# Side chains at the interface between a minibinder and a GntR regulator

The surface covered by the binder lay near the amino terminus of its target, a GntR-family transcriptional regulator. It was mostly loop, bordered by helix and strand, with hydrophobic side chains scattered among charged ones. A 71-residue minibinder laid two helices across it.

Target sequence: MFIRINPRSSTPLYEQVMEQVKELIAKGILESGEQLPSVRDLASQIVLNPNTVSKAYKELERNGVIVTIRGKGTFVADASDRKLDLKQLEQLRQQLQRLVIEATYAGIKKEELTQWIEEEFQTLKGEGDRNAD

Starting binder: MTLEEKLKLIDKQAEYFHEAQRKMMRRIAEEYGLSEEEANEIHMAVLMAFLRLYQKAADEVEAEMAEEAAQ

All structures and binding effects described here came from computational prediction, and none was measured. Each step altered the best design so far, the template, and a change was carried forward only if it improved on that template.

## R26Y/E37Y/E62D

We began with R26Y/E37Y/E62D, a large predicted loss. The original side chains had formed salt bridges with target E31, K72 and R4, respectively. The tyrosines removed charges and the aspartate shortened a reach, but the variant could not be placed reliably, and this step alone could not apportion the damage.

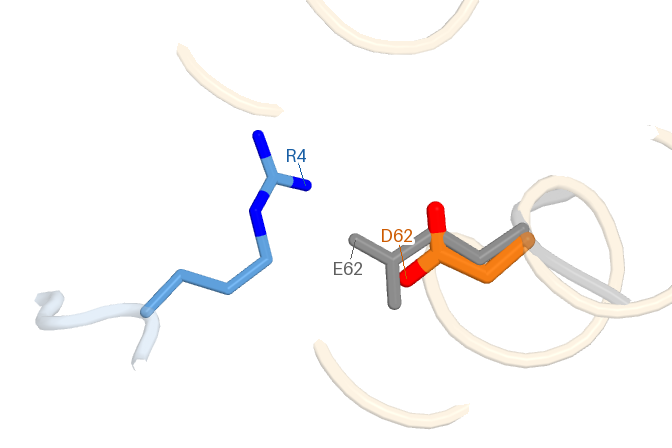
E62D beside target R4, overlaid on the template's pose, with the old side chain gray, the new one orange and the target blue. The close-ups each come from a single predicted structure, whose polar contacts are dashed; the text goes by what most predictions agree on, which may be fewer bonds.

## E37K

E37K scored far below the template. Binder E37 had paired with target K72, and reversing its charge left no dependable binding geometry. Most likely an attraction had become a repulsion between lysines.

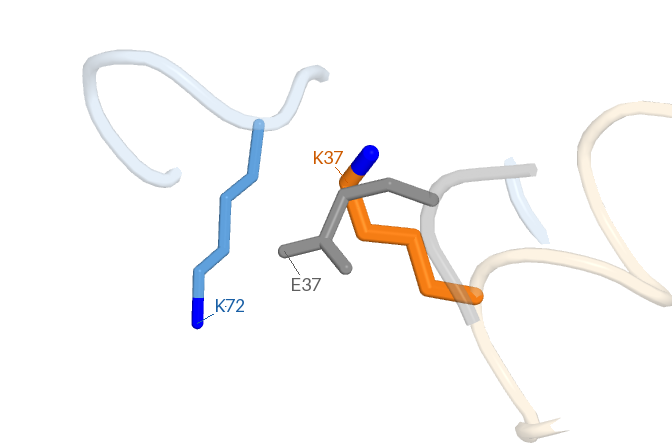
E37K beside target K72.

## M44G/M48T/L51Y

With M44G/M48T/L51Y, the design was much less likely to bind, by the model. Binder M44 had rested on target Q35, L36 and P37, M48 on target P37, D41 and Q45, and L51 on target M1 and F2. No clear arrangement emerged for the variant. Glycine and threonine probably hollowed out this face of the second helix, although the bulkier tyrosine may also have contributed.

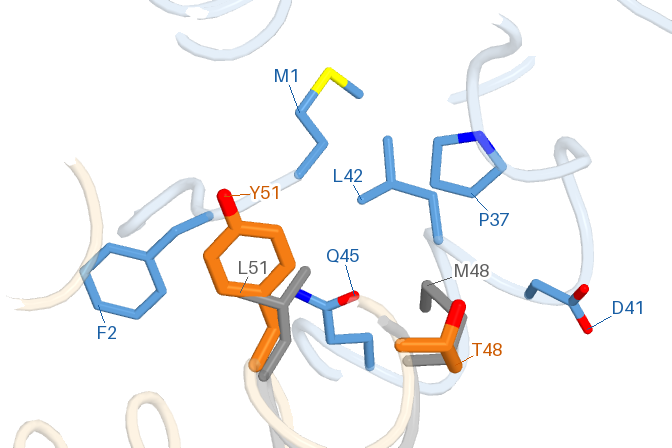
L51Y and M48T with target M1, F2, P37, D41 and Q45.

## R26Y

R26Y on its own underperformed badly in silico. Tyrosine could not replace the arginine's salt bridge to target E31, and the binder's placement became uncertain. This suggested that the acidic loop favored a positive partner here.

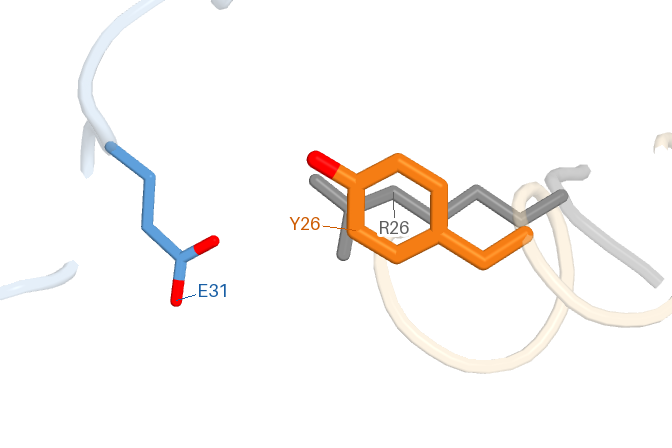
R26Y beside target E31.

## D11L/E15D/L51R

D11L/E15D/L51R brought a large predicted loss. Binder D11 had bridged to target R4 and touched target F2, while binder E15 had paired with target K27 and lain against target I29. The third change put a charge where leucine had met the target's hydrophobic M1 and F2. Without a trustworthy structure, any of the three could have been responsible.

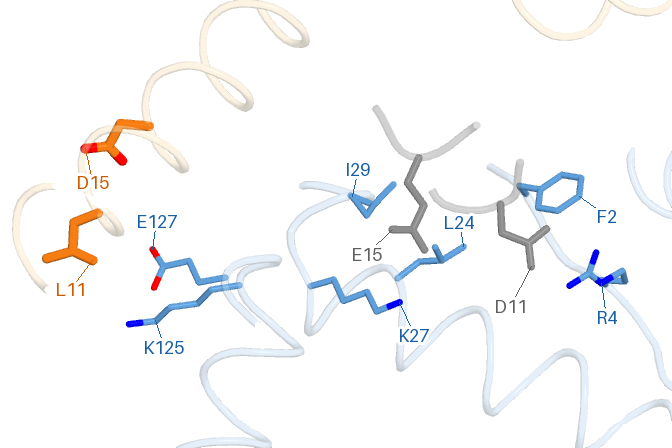
E15D and D11L overlaid on the template's pose, near target F2, R4, K27 and I29.

## H43R

H43R scored far below the template. The histidine had only grazed target E34, yet the arginine variant found no convincing position on the target. An arginine near a glutamate might have seemed favorable, and the contacts did not explain the result.

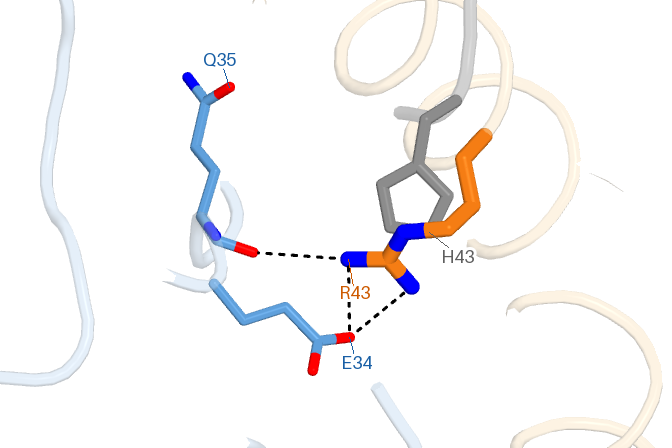
H43R near target E34 and Q35.

## E15L/H18Y/R22M

By the model, E15L/H18Y/R22M made binding much less likely. Binder H18 had hydrogen-bonded to the target's M1 backbone and E34. Binder R22 had bonded to the target's I29 backbone and bridged to its E31 and E34. The variant's pose was unresolved. Losing these polar links, along with binder E15's bridge to target K27, plausibly cost more than added hydrophobic surface could repay.

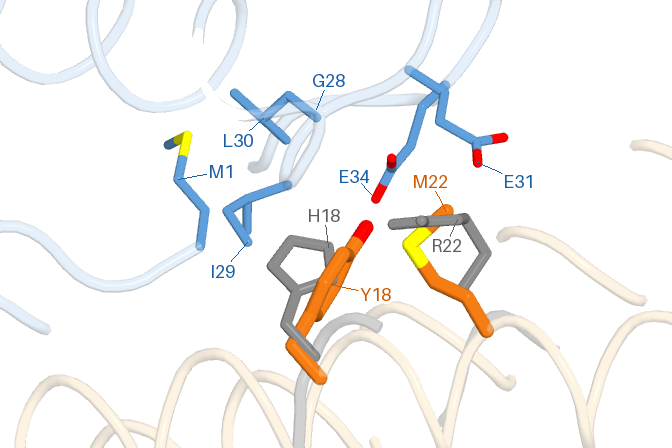
H18Y and R22M overlaid on the template's pose, near target M1, I29, E31 and E34.

## E37D

E37D scored level with the template and was not kept. The shorter aspartate still reached target K72, while elsewhere binder K12 and Y16 approached target R130. Set beside E37K, this suggested that negative charge mattered more than length.

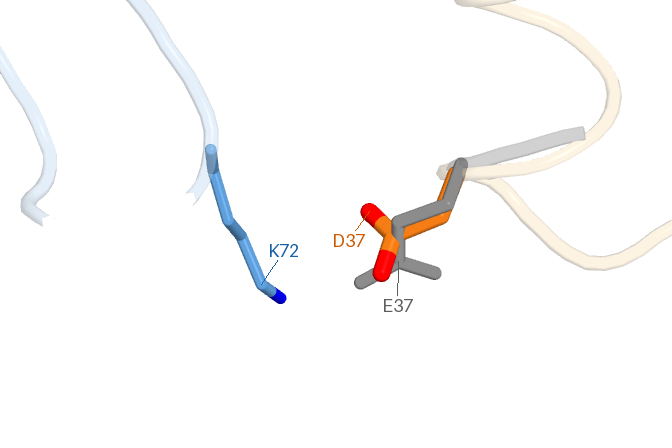
E37D beside target K72.

## M48Y

M48Y underperformed in silico. Methionine had lain across target P37, D41 and Q45, whereas the tyrosine variant could not be positioned with confidence. A flexible chain perhaps followed that surface better than a rigid ring.

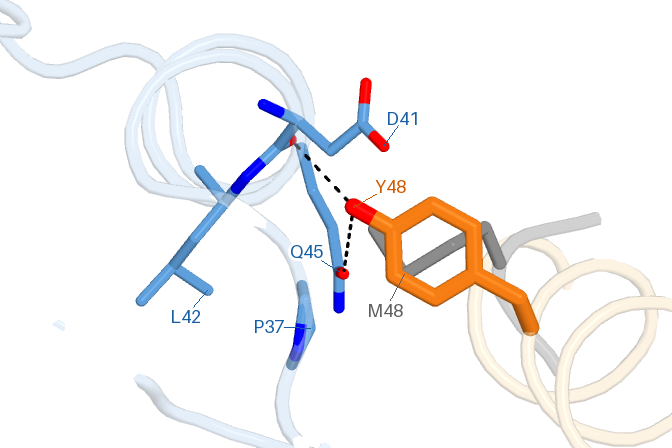
M48Y against target P37, D41, L42 and Q45.

## E19I

E19I gave a predicted gain and entered the template. The glutamate had leaned on target I29, and isoleucine kept that contact while reaching target N131. Binder Y16 also settled against target R130, and binder H18 and R22 against target E34. A branched hydrocarbon was probably a better neighbor for the target's isoleucine than a carboxylate.

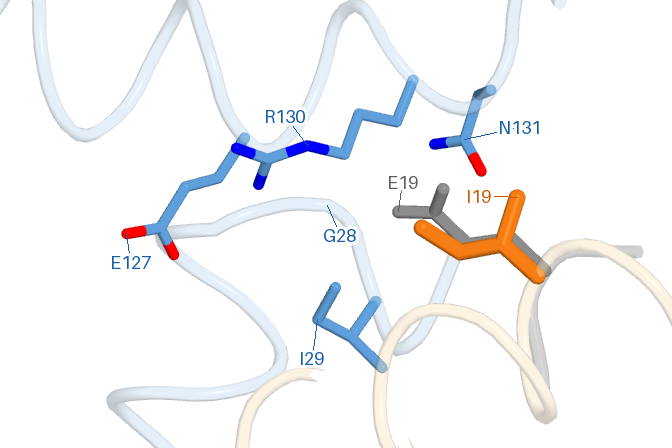
E19I near target I29, R130 and N131.

## H43N

H43N produced a predicted loss. The histidine's faint touch on target E34 gave way to no stable contact. Binder H18 and F50 gained packing on target F2, but H18 lost its bond to the target's M1 backbone, and binder K12 its salt bridge to target E127. Position 43 may therefore have acted indirectly, through how the helices sat.

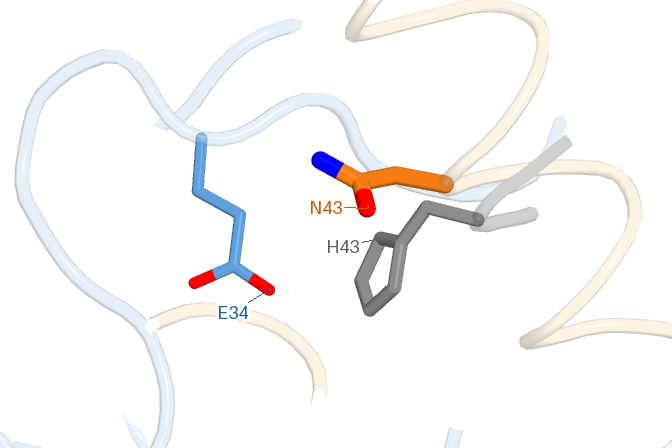
H43N near target E34.

## L51K

L51K left the design far less likely to bind, by the model. Leucine had covered target M1 and F2, but lysine lay against target Q45 instead, and binder H18 lost its hold on target M1 and L30. As L51R had hinted, this hydrophobic spot seemed to tolerate a positive charge poorly.

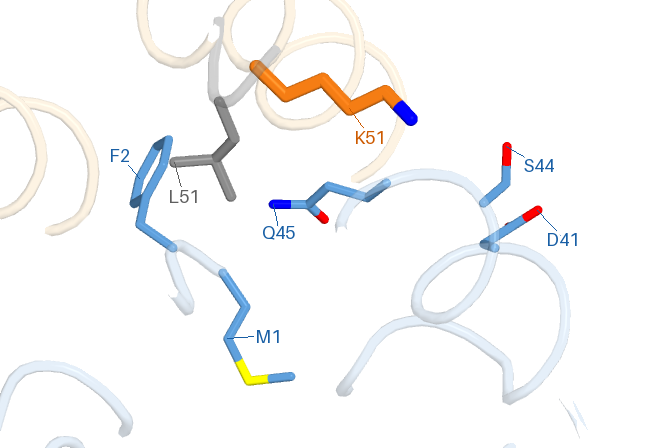
L51K among target M1, F2 and Q45.

## Y16S

Y16S scored below the template. Serine preserved the hydrogen bond to target R130 but lost the packing against it, and binder H18 slipped from target M1 and L30. The ring's broad surface apparently supplied something a hydroxyl alone could not.

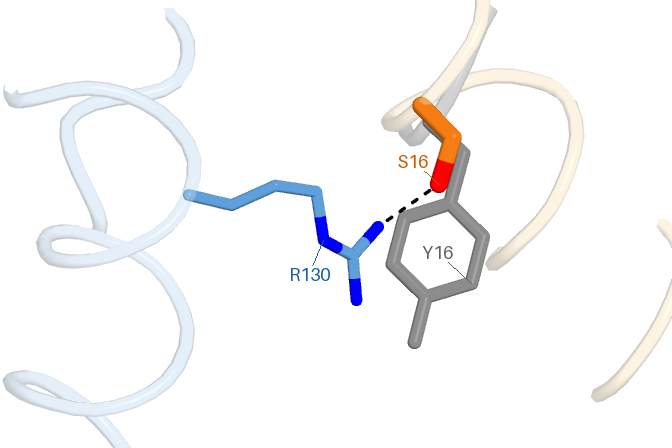
Y16S beside target R130.

## D11E

D11E outperformed the template in silico and was carried forward. Aspartate had formed a salt bridge with target R4, whereas glutamate, one methylene longer, lay against target F2. Target R4 lost contact with binder L7 but gained a salt bridge to binder D59 and a hydrogen bond to binder Q55, which also bonded to the target's I3 backbone. The benefit probably came from this wider exchange of partners.

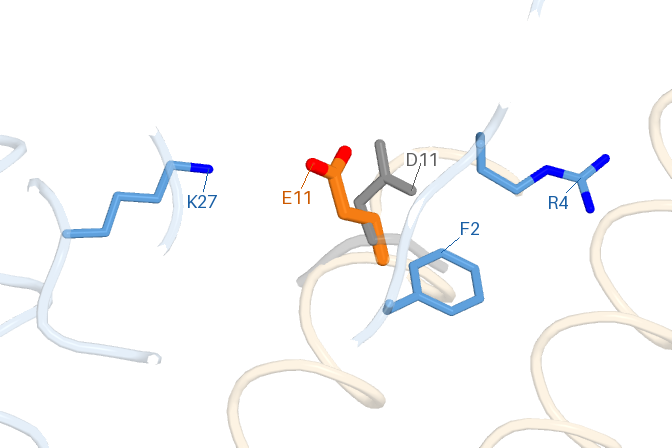
D11E near target F2, R4 and K27.

## M44H

A large predicted loss followed M44H. Methionine had spanned target Q35, L36 and P37, but histidine touched only Q35. Binder H18, M48 and L51 also lost packing on target M1, Q45 and F2, respectively. The shorter, more polar ring seemed unable to fill the site, loosening the interface around it.

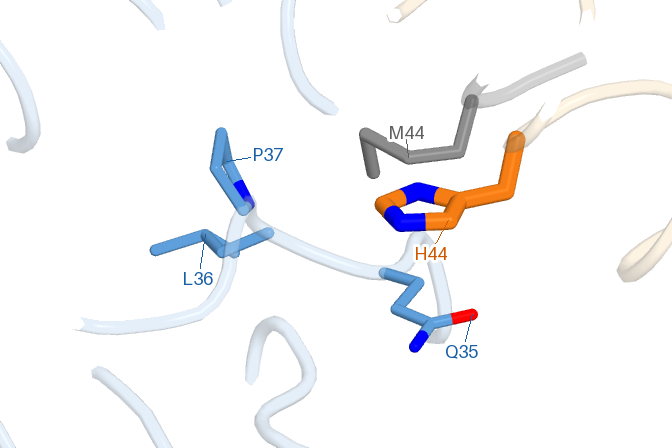
M44H against target Q35, L36 and P37.

## F50M/L51M/Y54F

F50M/L51M/Y54F made the design more likely to bind, by the model, and all three changes were kept. As before, binder position 50 had no lasting target contact, 51 covered target M1 and F2, and 54 met target F2. A subtler hydrophobic fit was possible, but the unchanged contacts neither explained the gain nor singled out one change.

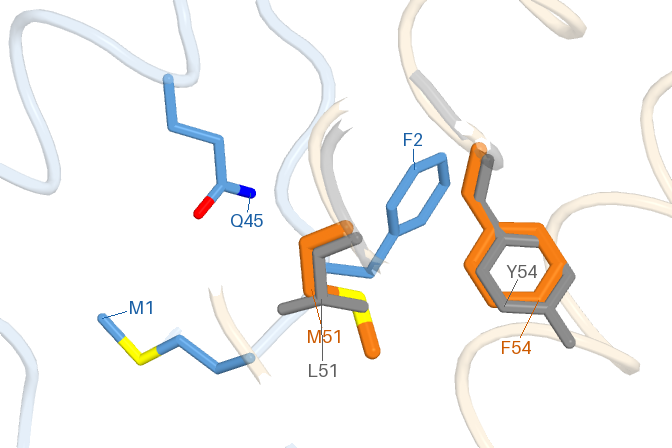
L51M and Y54F near target M1, F2 and Q45.

## I19E/M44Q/D59E

I19E/M44Q/D59E scored far below the template. Binder E19 kept touching target I29 and added a salt bridge to target R130. Binder Q44 bonded to the target's Q35 backbone but abandoned its L36 and P37, and binder E59 lost the bridge to target R4. New polar links evidently did not compensate. The changes were not separated here, though the result agreed with the earlier preference for hydrophobic residues at 19 and 44.

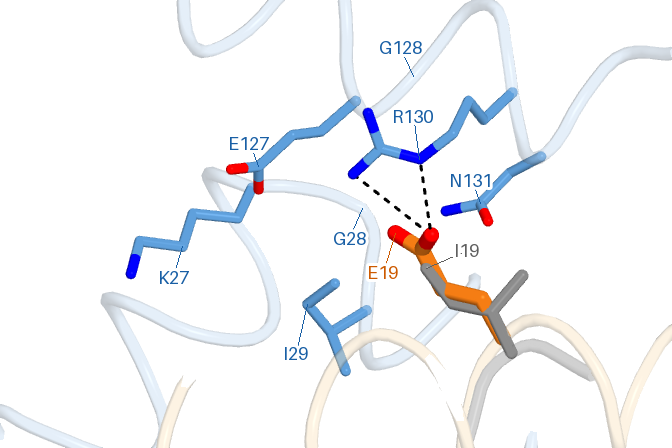
I19E near target I29, R130 and N131.

## E15V

E15V underperformed in silico. Valine still touched target I29 and removed a like-charge encounter with target E127, but it gave up the salt bridge to target K27, and binder H18 came away from target I29. That bridge seemed worth more than relief from the repulsion.

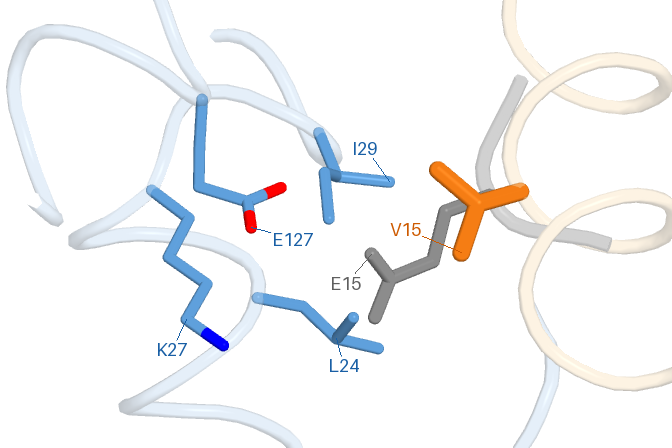
E15V among target L24, K27, I29 and E127.

## Y16D/K23Y/Q55L

Y16D/K23Y/Q55L gave a predicted loss. Binder positions 16 and 23 made little or no target contact in this template or in the variant. Leucine at 55 stayed against target F2 but lost the glutamine's hydrogen bonds to target I3 and R4, and binder M51 parted from target F2. That made Q55L a plausible cause, though no variant isolated it.

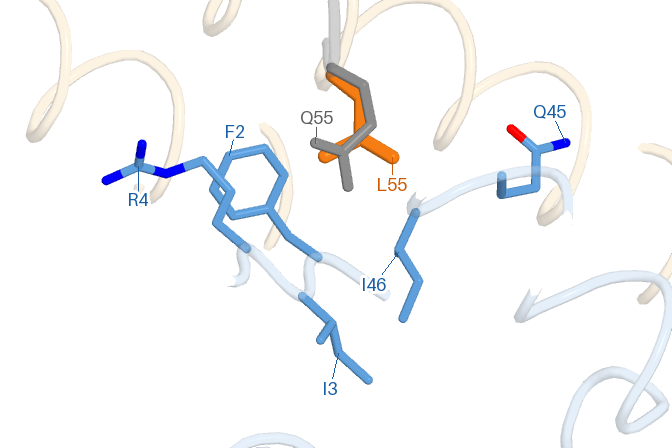
Q55L near target F2, I3 and R4.

## D11E/E19I/F50M/L51M/Y54F together

The best design of the series carried D11E/E19I/F50M/L51M/Y54F. It scored far above the starting binder, and its interface was predicted with confidence.

Final binder: MTLEEKLKLIEKQAEYFHIAQRKMMRRIAEEYGLSEEEANEIHMAVLMAMMRLFQKAADEVEAEMAEEAAQ

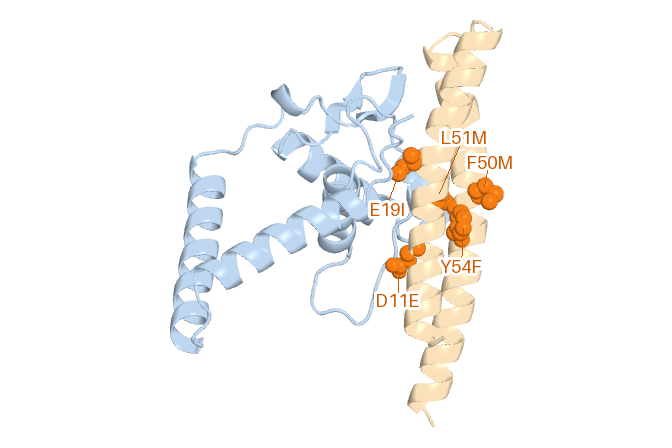
The final complex, with the target pale blue, the binder pale orange and side chains that differ from the start as orange spheres.

What did this target want from a binder? The predictions favored hydrophobic cover for target M1 and F2, supplied by binder M51 and F54, with glutamate at 11 alongside. They favored flexible methionines at binder 44 and 48 around target P37, and isoleucine at binder 19 against target I29.

Around that packing, they favored complementary polar groups: binder E15 for target K27, an acid of either length at binder 37 for target K72, and binder R26 for target E31. Binder H18 and R22 engaged the target's acidic loop, and binder Q55, D59 and E62 surrounded target R4, although these positions were changed only in combination.

The changes to avoid, by the model, were a positive charge at binder 37 or 51, histidine at 44, tyrosine at 48, and loss of the charges at 15 or 26. The predictions also favored keeping binder Y16 and H43, however little they touched the target.